Scientist: The target is an alpha/beta hydrolase from Bacteria candidate phyla, or possibly one domain of it.

Target sequence: MKNAIILHAMGNTPNDFWYPWLKSNLEQRGYDVWAPQLPDTNNPQISNWVPYIINNGKFNEDTILIGHSAGAAVILSVLEELKVKISQAIIVSGFSTYPGGDGILKPIYDWEKIRNSAEEIVIINSDDDPYGHNDTRGRIMFDMLDMPNSAQIILKKQGHMGTEEFNQEYKKFPLLLRLVK

Starting minibinder: SEELEKAVKKIYKKLLRFMLKVFLANPDDQEKTFRKGLEFLRENSTIDMTEEEEEEFVKQAFLEVLYK

Structure prediction before any mutation:
């Protein structure tokens, strides 16, 4: 059974922005989709998000892992801990070296372990992300991954690709759907 | 009340946008970001808050600056 996991941003729910739209469309493709409500969402921490995702998620060679903002950043720690190689990870408005992201970021990552934990990793950044998670920041992550089956996709003027504080409803994300295997 | 909730959301968005501007200009100086956020809130809020409530409000916005 093909499965997908959708990880929401800080302060959000699985019913926000494009998450339910993507879930529905992937279900129509035959995916079993898990879009959890992550614990303590207004203060995301590796110490509770990572165990929650690992212990409750299904991970195998057909798994697609998709995250937004803090939910994208946490993918690095999830991939670092996996004992299997999944099909694809998609990192939307993610970050890996942002000063002040200590709780959801590790100071050091095993990038070799991360790159070997997914067959393909796609990074999606907007050039004008108001939280600073733009293409320059995503390029650092892309360079550290240093894997031939990866891509950074840079979008013009798409902001955070969903945020209440900057008035982005972003209820659909057709490009993201096309990028899912 | 609905009116109070609307006012709180409005000042929170303004506070967050201001703190992000300060932070992104000087990400290594977190104390400045917090201090400027508190000053901004005190100068611009129409909502009556205690000092402790102000600090907690700014703290929540600061967490969003760091983790969003």
């Amino acid at each position: 059974m093909k499965n997908a996991i959708i990880l929401h941003a800080m302060g959000n729910t699985p019913n926000d922005f494009w998450y339910p739209w993507l879930k529905s469309n992937l279900e129509q493709r035959g995916y079993d989709v898990w879009a959890p409500q992550l614990p303590d969402t207004n203060n995301p921490q590796i110490s509770n998000w990572v165990p929650y995702i690992i212990n409750n998620g299904k991970f195998n060679e057909d798994t697609i892992l998709i995250g937004h903002s803090a939910g994208a950043a946490v993918i690095l720690s999830v991939l670092e801990e996996l004992k299997v190689k999944i099909s694809q990870a998609i990192i939307v408005s993610g970050f890996s070296t942002y000063p002040g992201g200590d709780g959801i970021l590790k100071p050091i990552y095993d990038w070799e372990k991360i790159r070997n934990s997914a067959e393909e990793i796609v990074i999606i950044n907007s050039d004008d992300d108001p939280y600073g998670h733009n293409d320059t920041r995503g390029r650092i992550m892309f360079d550290m991954l240093d894997m031939p089956n990866s891509a950074q996709i840079i979008l013009k003027k798409q902001g955070h690709m969903g945020t209440e504080e900057f008035n982005q409803e972003y209820k659909k994300f057709p490009l993201l759907l096309r990028l899912v295997k | 009340s609905e009116e109070l909730e609307k006012a709180v959301k409005k000042i929170y968005k303004k506070l967050l946008r201001f703190m992000l501007k300060v932070f992104l200009a000087n990400p290594d100086d977190q104390e400045k970001t917090f201090r400027k956020g508190l000053e901004f809130l005190r100068e611009n809020s129409t909502i009556d808050m205690t000092e402790e409530e102000e600090e907690e409000f700014v703290k929540q916005a600061f967490l969003e600056v760091l983790y969003k």

Colleague: Every structure and outcome here comes from a computer prediction, with nothing measured in the lab.

Scientist: The first mutant changes the binder's L to F at position 16, in the first helix, where leucine rests against the target's Y131 and E165. What happens?

Colleague: Predicted affinity decreases sharply, and the binder can't be placed with confidence. A rigid aromatic ring may be too bulky here. We keep the starting design as the baseline.

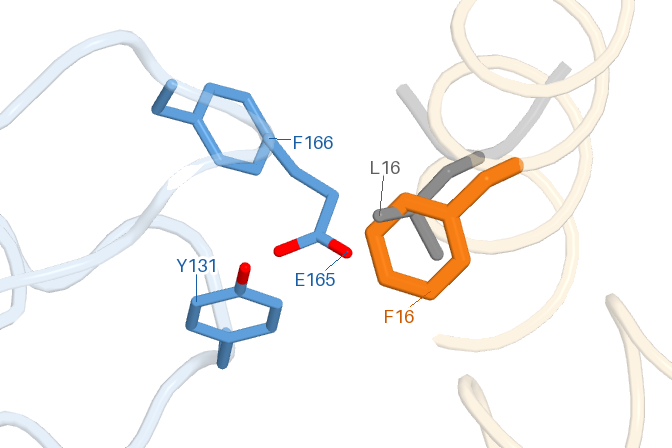
L to F at position 16 near target Y131, E165 and F166, with the old side chain gray, the new one orange and target residues blue. Here and below, any dashes link polar atoms that lie close in one sampled model; the discussion ignores those that don't recur across predictions.

Scientist: Farther along that helix, L24 touches the target's G132. What about L to M at position 24?

Colleague: That scores below the baseline, again with no reliable placement. Methionine is also hydrophobic but more flexible, which might matter, though there are no dependable contacts to judge by.

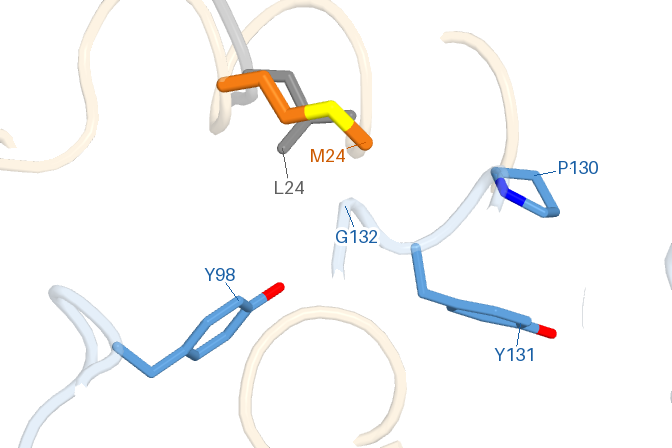
L to M at position 24, with target Y98, P130, Y131 and G132.

Scientist: In the third helix, Y67 contacts the target's P44, G101 and G103 and hydrogen-bonds to Q45. And Y to A at position 67?

Colleague: The predicted effect is positive, so this becomes the baseline. Alanine touches target M10, and its backbone bonds to that of G101. Binder P27 and L66 gain backbone hydrogen bonds to target Y98 and D102, while binder L16 and E64 lose some contacts. Removing the ring may let the helix settle differently in this arrangement.

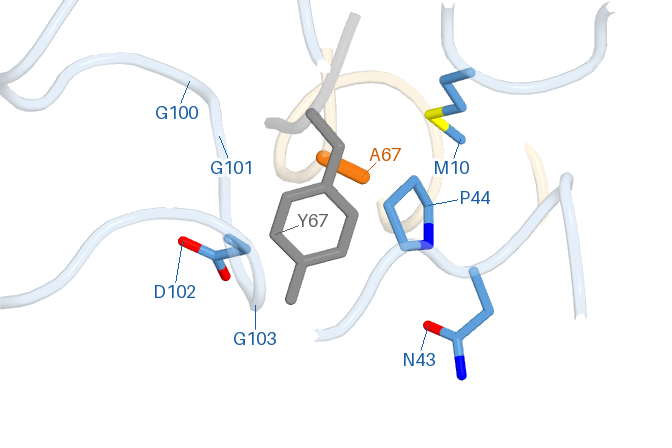
Y to A at position 67, with target M10, P44 and G100 through G103.

Scientist: The binder's last residue, K68, now lies against target M10 and Y131, with a salt bridge to E165 and a backbone bond to H133. How does K to G at position 68 fare?

Colleague: Far below the baseline, with no trustworthy binding position predicted. This version of the binder probably relies on the lysine for packing and for pairing with the negative E165. Lysine stays.

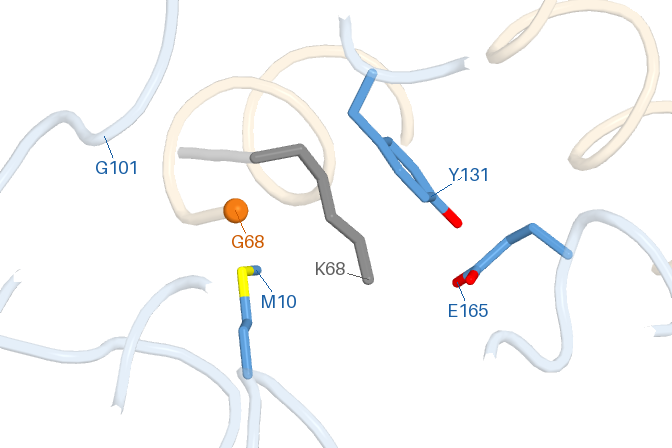
K to G at position 68, with the variant laid onto the earlier pose beside target M10, G101, Y131 and E165.

Scientist: Next is L to N at position 66. This third-helix leucine touches target D102 and makes backbone hydrogen bonds with G101 and D102.

Colleague: Predicted affinity decreases. Asparagine keeps the same contacts, so they don't explain it. Its weaker tendency to form a helix could contribute.

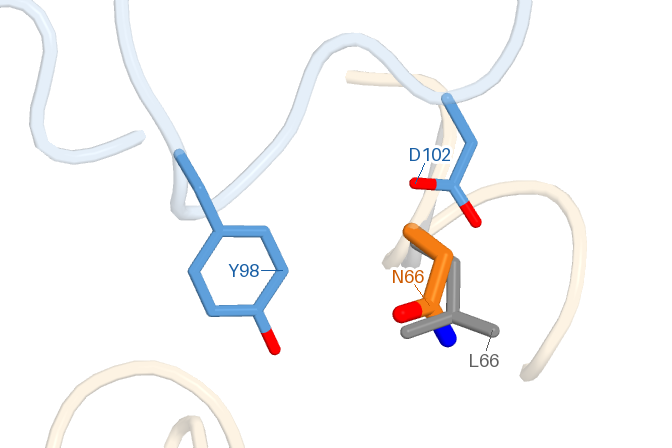
L to N at position 66, with target Y98 and D102.

Scientist: Now a combination: F to Y at position 23, E to K at position 64, A to Y at position 67, and K to G at position 68. Beforehand, F23 touches target Y98 and P99, E64 sits near the like-charged E165, A67 meets M10 and G101, and K68 contacts M10, Y131, H133 and E165.

Colleague: This mutant scores above the baseline and replaces it. The binder sits differently. Its Y67 nestles among target M10, P44, A70, F95 and I104, hydrogen-bonds to the I104 backbone, and uses its own backbone to bond with S69 and H133. G68 also bonds to S69. K64 forms a salt bridge with E165, lies along M10 and Y131, and bonds to the M10 backbone. Y23 keeps only Y98.

Scientist: Why would tyrosine and glycine behave differently this time?

Colleague: Perhaps K64 takes over the old lysine's role, while glycine makes room for Y67 to reach a new site. The changes come together, so none can take sole credit.

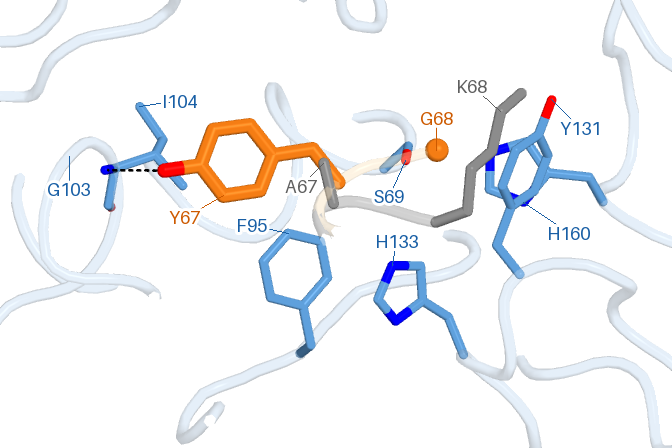
A to Y at position 67 and K to G at position 68, with the old binder laid onto the new pose near target S69, F95, I104 and H133.

Scientist: In the third helix, V65 only grazes the target's Y98 and Y131. What does V to A at position 65 do?

Colleague: Predicted affinity increases, and alanine joins the baseline. It just brushes Y131, and binder Q30 loses a hydrogen bond to the target's P99 backbone, so contacts don't account for the gain. Alanine is smaller and favors helices more than valine does, which may help.

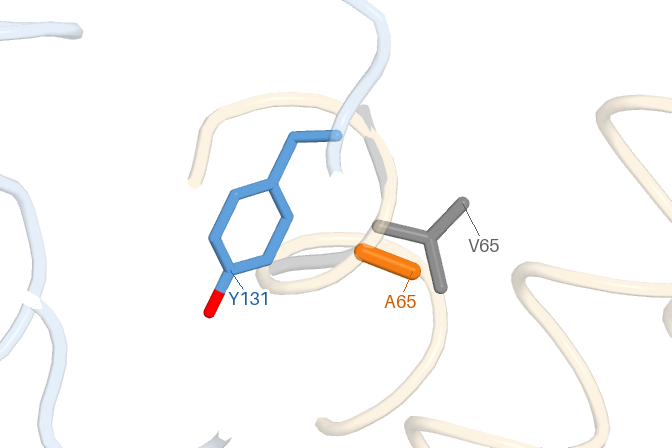
V to A at position 65, beside target Y131.

Scientist: The backbone of G68 now hydrogen-bonds to target S69 and H160. Suppose we change G to K at position 68?

Colleague: The predicted effect is negative. Lysine reaches M10, Y131 and H133, but the S69 and H160 bonds go and the binder moves. Its L63 and K64 lose contacts with target M10, and L66 loses its bond to H133, despite gains at K13 and L24. With K64 and Y67 present, a long side chain seems to displace the tail, so glycine stays.

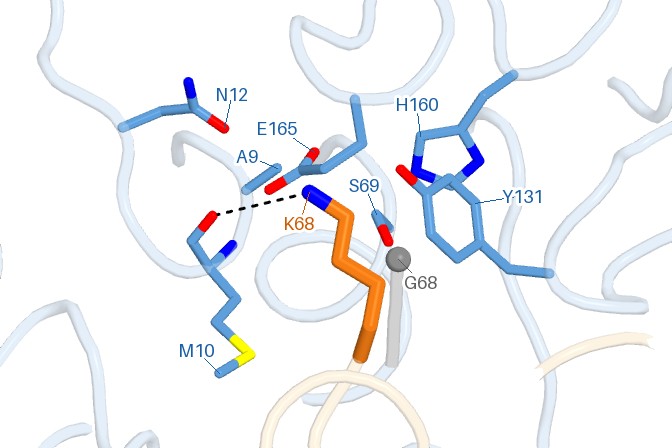
G to K at position 68, with target M10, S69, Y131, H160 and E165.

Scientist: Back in the first helix, L20 leans on the target's aromatic Y131 and F166. How about L to A at position 20?

Colleague: Predicted affinity is essentially unchanged, and we keep leucine. Alanine makes only faint contact with P130 and F166, but binder L16 and L24 now reach Y131, and L24 also meets G132. Those neighbors may compensate.

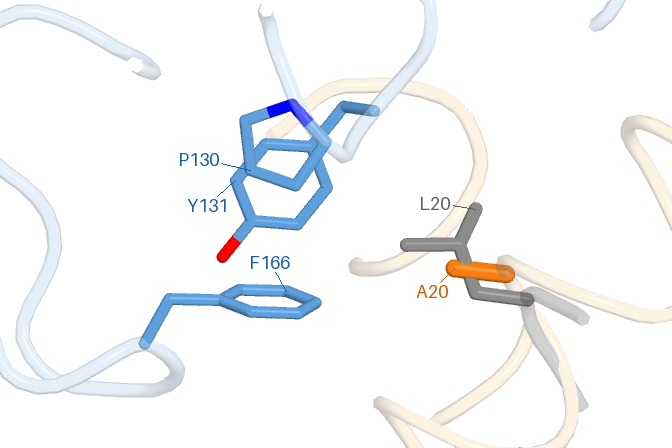
L to A at position 20, with target P130, Y131 and F166.

Scientist: Y67 is surrounded by target M10, P44, A70, F95, Y98 and I104, and bonds to the I104 backbone. What comes of Y to F at position 67?

Colleague: It scores below the baseline. Phenylalanine keeps the backbone bonds to S69 and H133, but loses the I104 hydrogen bond and contact with A70 and F95. Only the hydroxyl is missing, which suggests that it anchors the ring in this pocket.

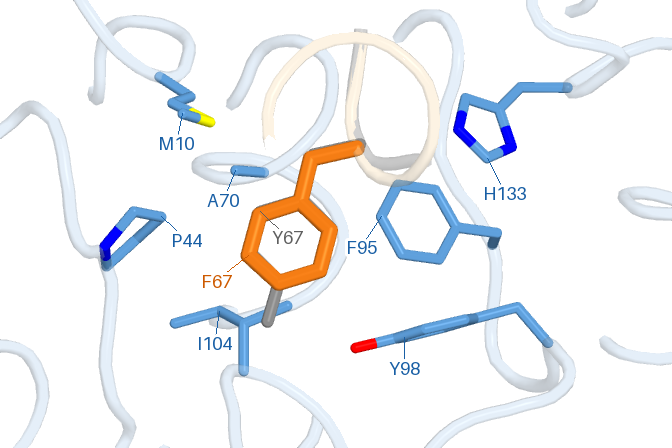
Y to F at position 67, with target M10, P44, A70, F95, Y98 and I104.

Scientist: K64 lies along target M10 and E165 and bonds to the M10 backbone. And K to N at position 64?

Colleague: Predicted affinity falls. Asparagine still touches M10 and hydrogen-bonds to E165, but the bond to the M10 backbone disappears. Lysine's reach and positive charge probably suit this acidic neighborhood better.

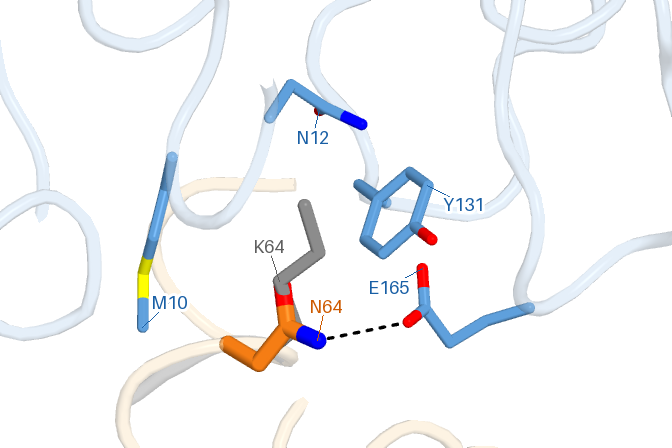
K to N at position 64, with target M10, N12, Y131 and E165.

Scientist: Then R to F at position 17, in the first helix. The arginine touches target F166 and hydrogen-bonds to the backbone of E165.

Colleague: The predicted effect is negative. The ring meets both residues but cannot donate that hydrogen bond, a plausible cause. The binder's K9 and K13 also lose their contacts with target E164.

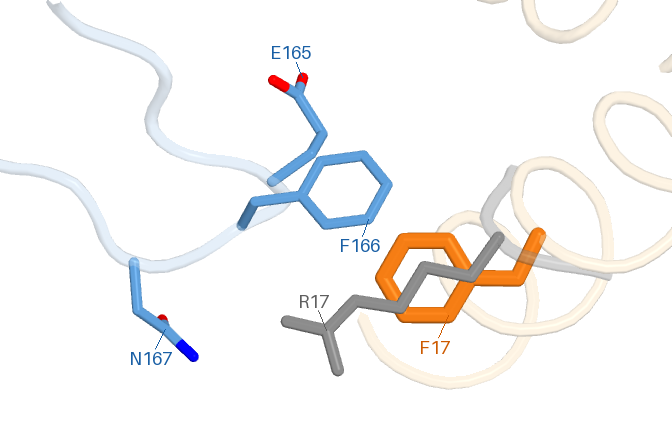
R to F at position 17, with target E165, F166 and N167.

Scientist: A65 has only that glancing contact with target Y131. What about A to N at position 65?

Colleague: There is a large decrease in predicted affinity. Asparagine grazes Y131 too, so the contacts offer no explanation. Like valine, it is larger than alanine and less suited to a helix, so it may disturb the segment carrying K64 and Y67.

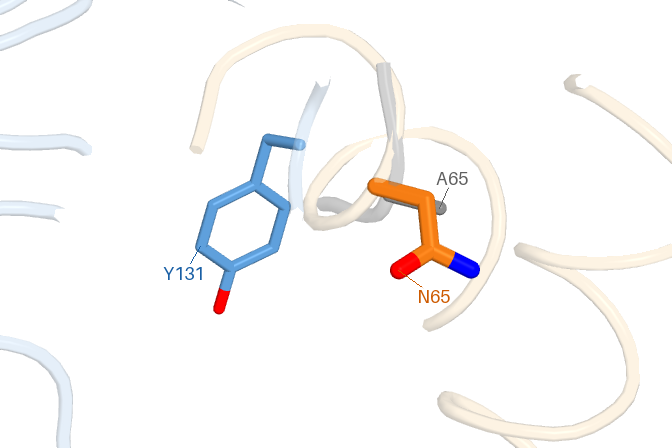
A to N at position 65, beside target Y131.

Scientist: L16 now rests against target E165 and F166. How does L to I at position 16 compare?

Colleague: It scores about level with the baseline, which stands. Isoleucine keeps E165 and loses F166, while binder R17 gains contact with E165. A leucine-sized side chain seems acceptable here. Binder K9 and K13 again let go of target E164, suggesting that those contacts are dispensable.

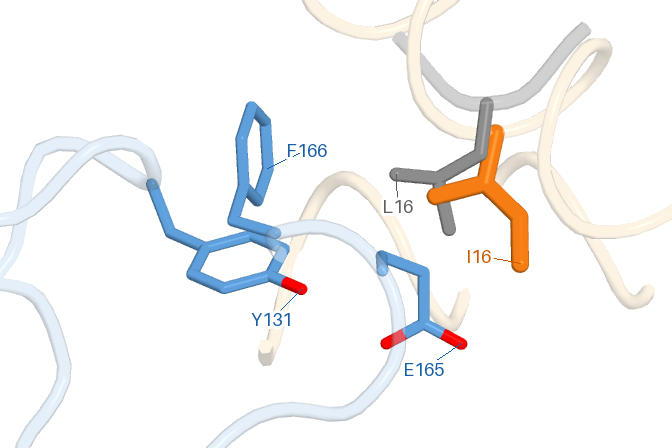
L to I at position 16, with target Y131, E165 and F166.

Scientist: P27, in the loop after the first helix, hardly reaches the target's P99. What follows from P to F at position 27?

Colleague: Predicted affinity decreases. Phenylalanine finds no consistent contact with the target. Proline's rigidity may help shape the binder's loop.

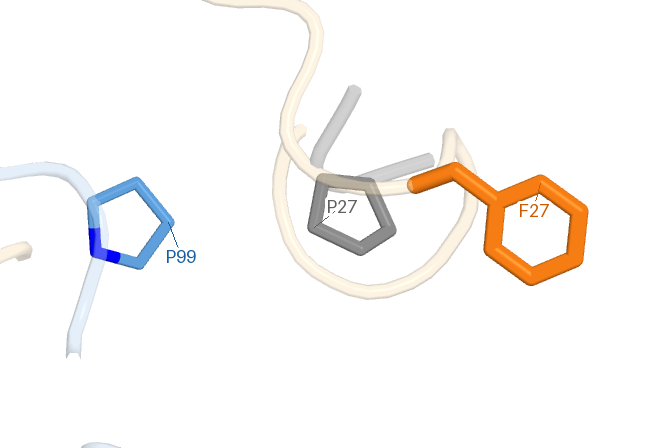
P to F at position 27, near target P99.

Scientist: In this baseline, L66 hydrogen-bonds to target H133 through its backbone. And L to I at position 66?

Colleague: The predicted effect is neutral, so leucine remains. Isoleucine keeps that bond and adds contact with Y98 and G100, while binder Y23 and P27 settle against target Y98 and P99. The extra contacts bring no clear benefit.

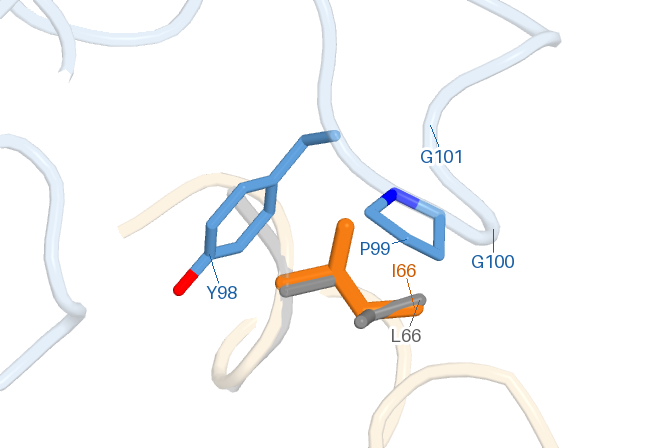
L to I at position 66, with target Y98 through G101.

Scientist: Consider P to L at position 27, Q to M at position 30, L to R at position 66, and G to A at position 68 together. P27 skims target P99, and Q30, in the second helix, skims P99 and G100. The backbone of L66 bonds to H133, and that of G68 to S69 and H160.

Colleague: That scores far below the baseline, and the binder's placement becomes uncertain. Losing the proline, adding charge at 66 or crowding the tail could each contribute, but we can't separate them.

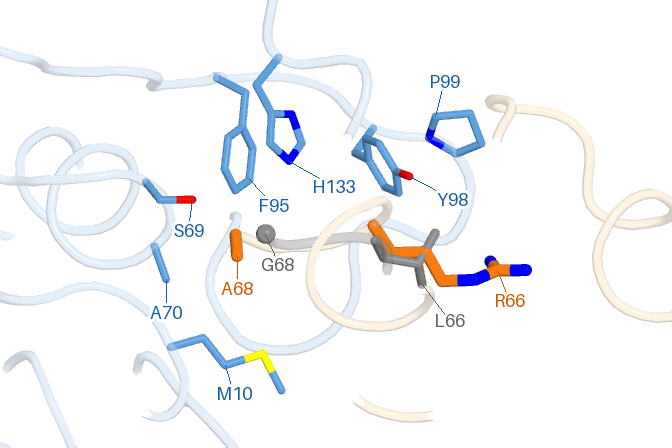
G to A at position 68 and L to R at position 66, with target M10, S69, Y98 and H133.

Scientist: What about L to Y at position 66, again replacing the leucine whose backbone bonds to target H133?

Colleague: Predicted affinity goes down. Tyrosine keeps that bond and touches Y98 and G100, just as isoleucine does, so contacts don't explain the difference. Taken with asparagine, it suggests that a medium-sized, nonpolar side chain fits best.

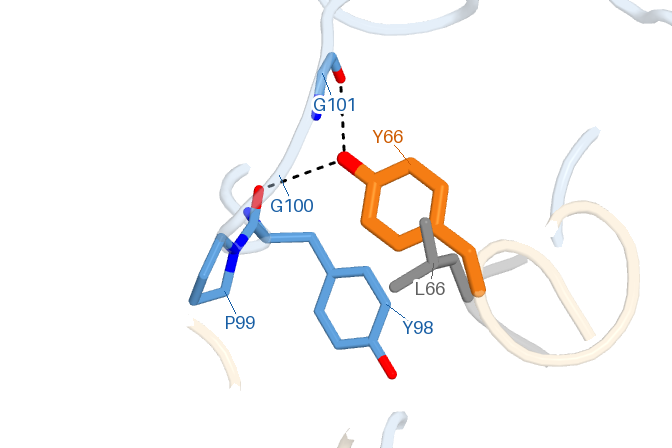
L to Y at position 66, with target Y98 through G101.

Scientist: Which design is best overall?

Colleague: The one carrying Y23, K64, A65 and G68, with the original Y67 restored. It scores far above the start, with a confidently predicted interface.

Final sequence: SEELEKAVKKIYKKLLRFMLKVYLANPDDQEKTFRKGLEFLRENSTIDMTEEEEEEFVKQAFLKALYG

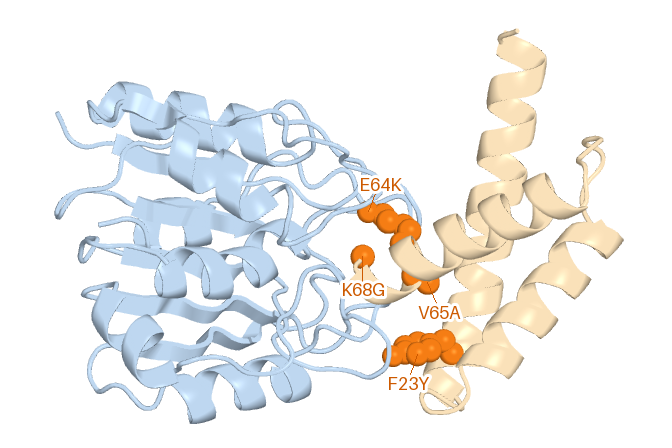
The final complex, with the target pale blue, the binder pale orange and side chains that differ from the start as orange spheres.

Scientist: So what does this target want from a binder?

Colleague: The predictions favor an interface centered on the binder's tail. Tyrosine at 67 fills the target pocket of M10, P44, A70, F95, Y98 and I104, with its hydroxyl bonding to the I104 backbone. Lysine at 64 lies between target M10 and the acidic E165, and alanine suits 65. Alongside these, glycine at 68 lets the backbone reach target S69 and H160, although it scores poorly in the design with E64 and A67.

On the first helix, they favor arginine at 17 for the target's E165 backbone, and leucine or isoleucine at 16. Those aliphatic residues also suit 66, while 20 tolerates alanine. They argue against phenylalanine at 16, 17, 27 or 67, asparagine at 64 through 66, tyrosine at 66 and methionine at 24. Above all, they favor choosing positions 64, 67 and 68 together, because what suits each appears to depend on the others.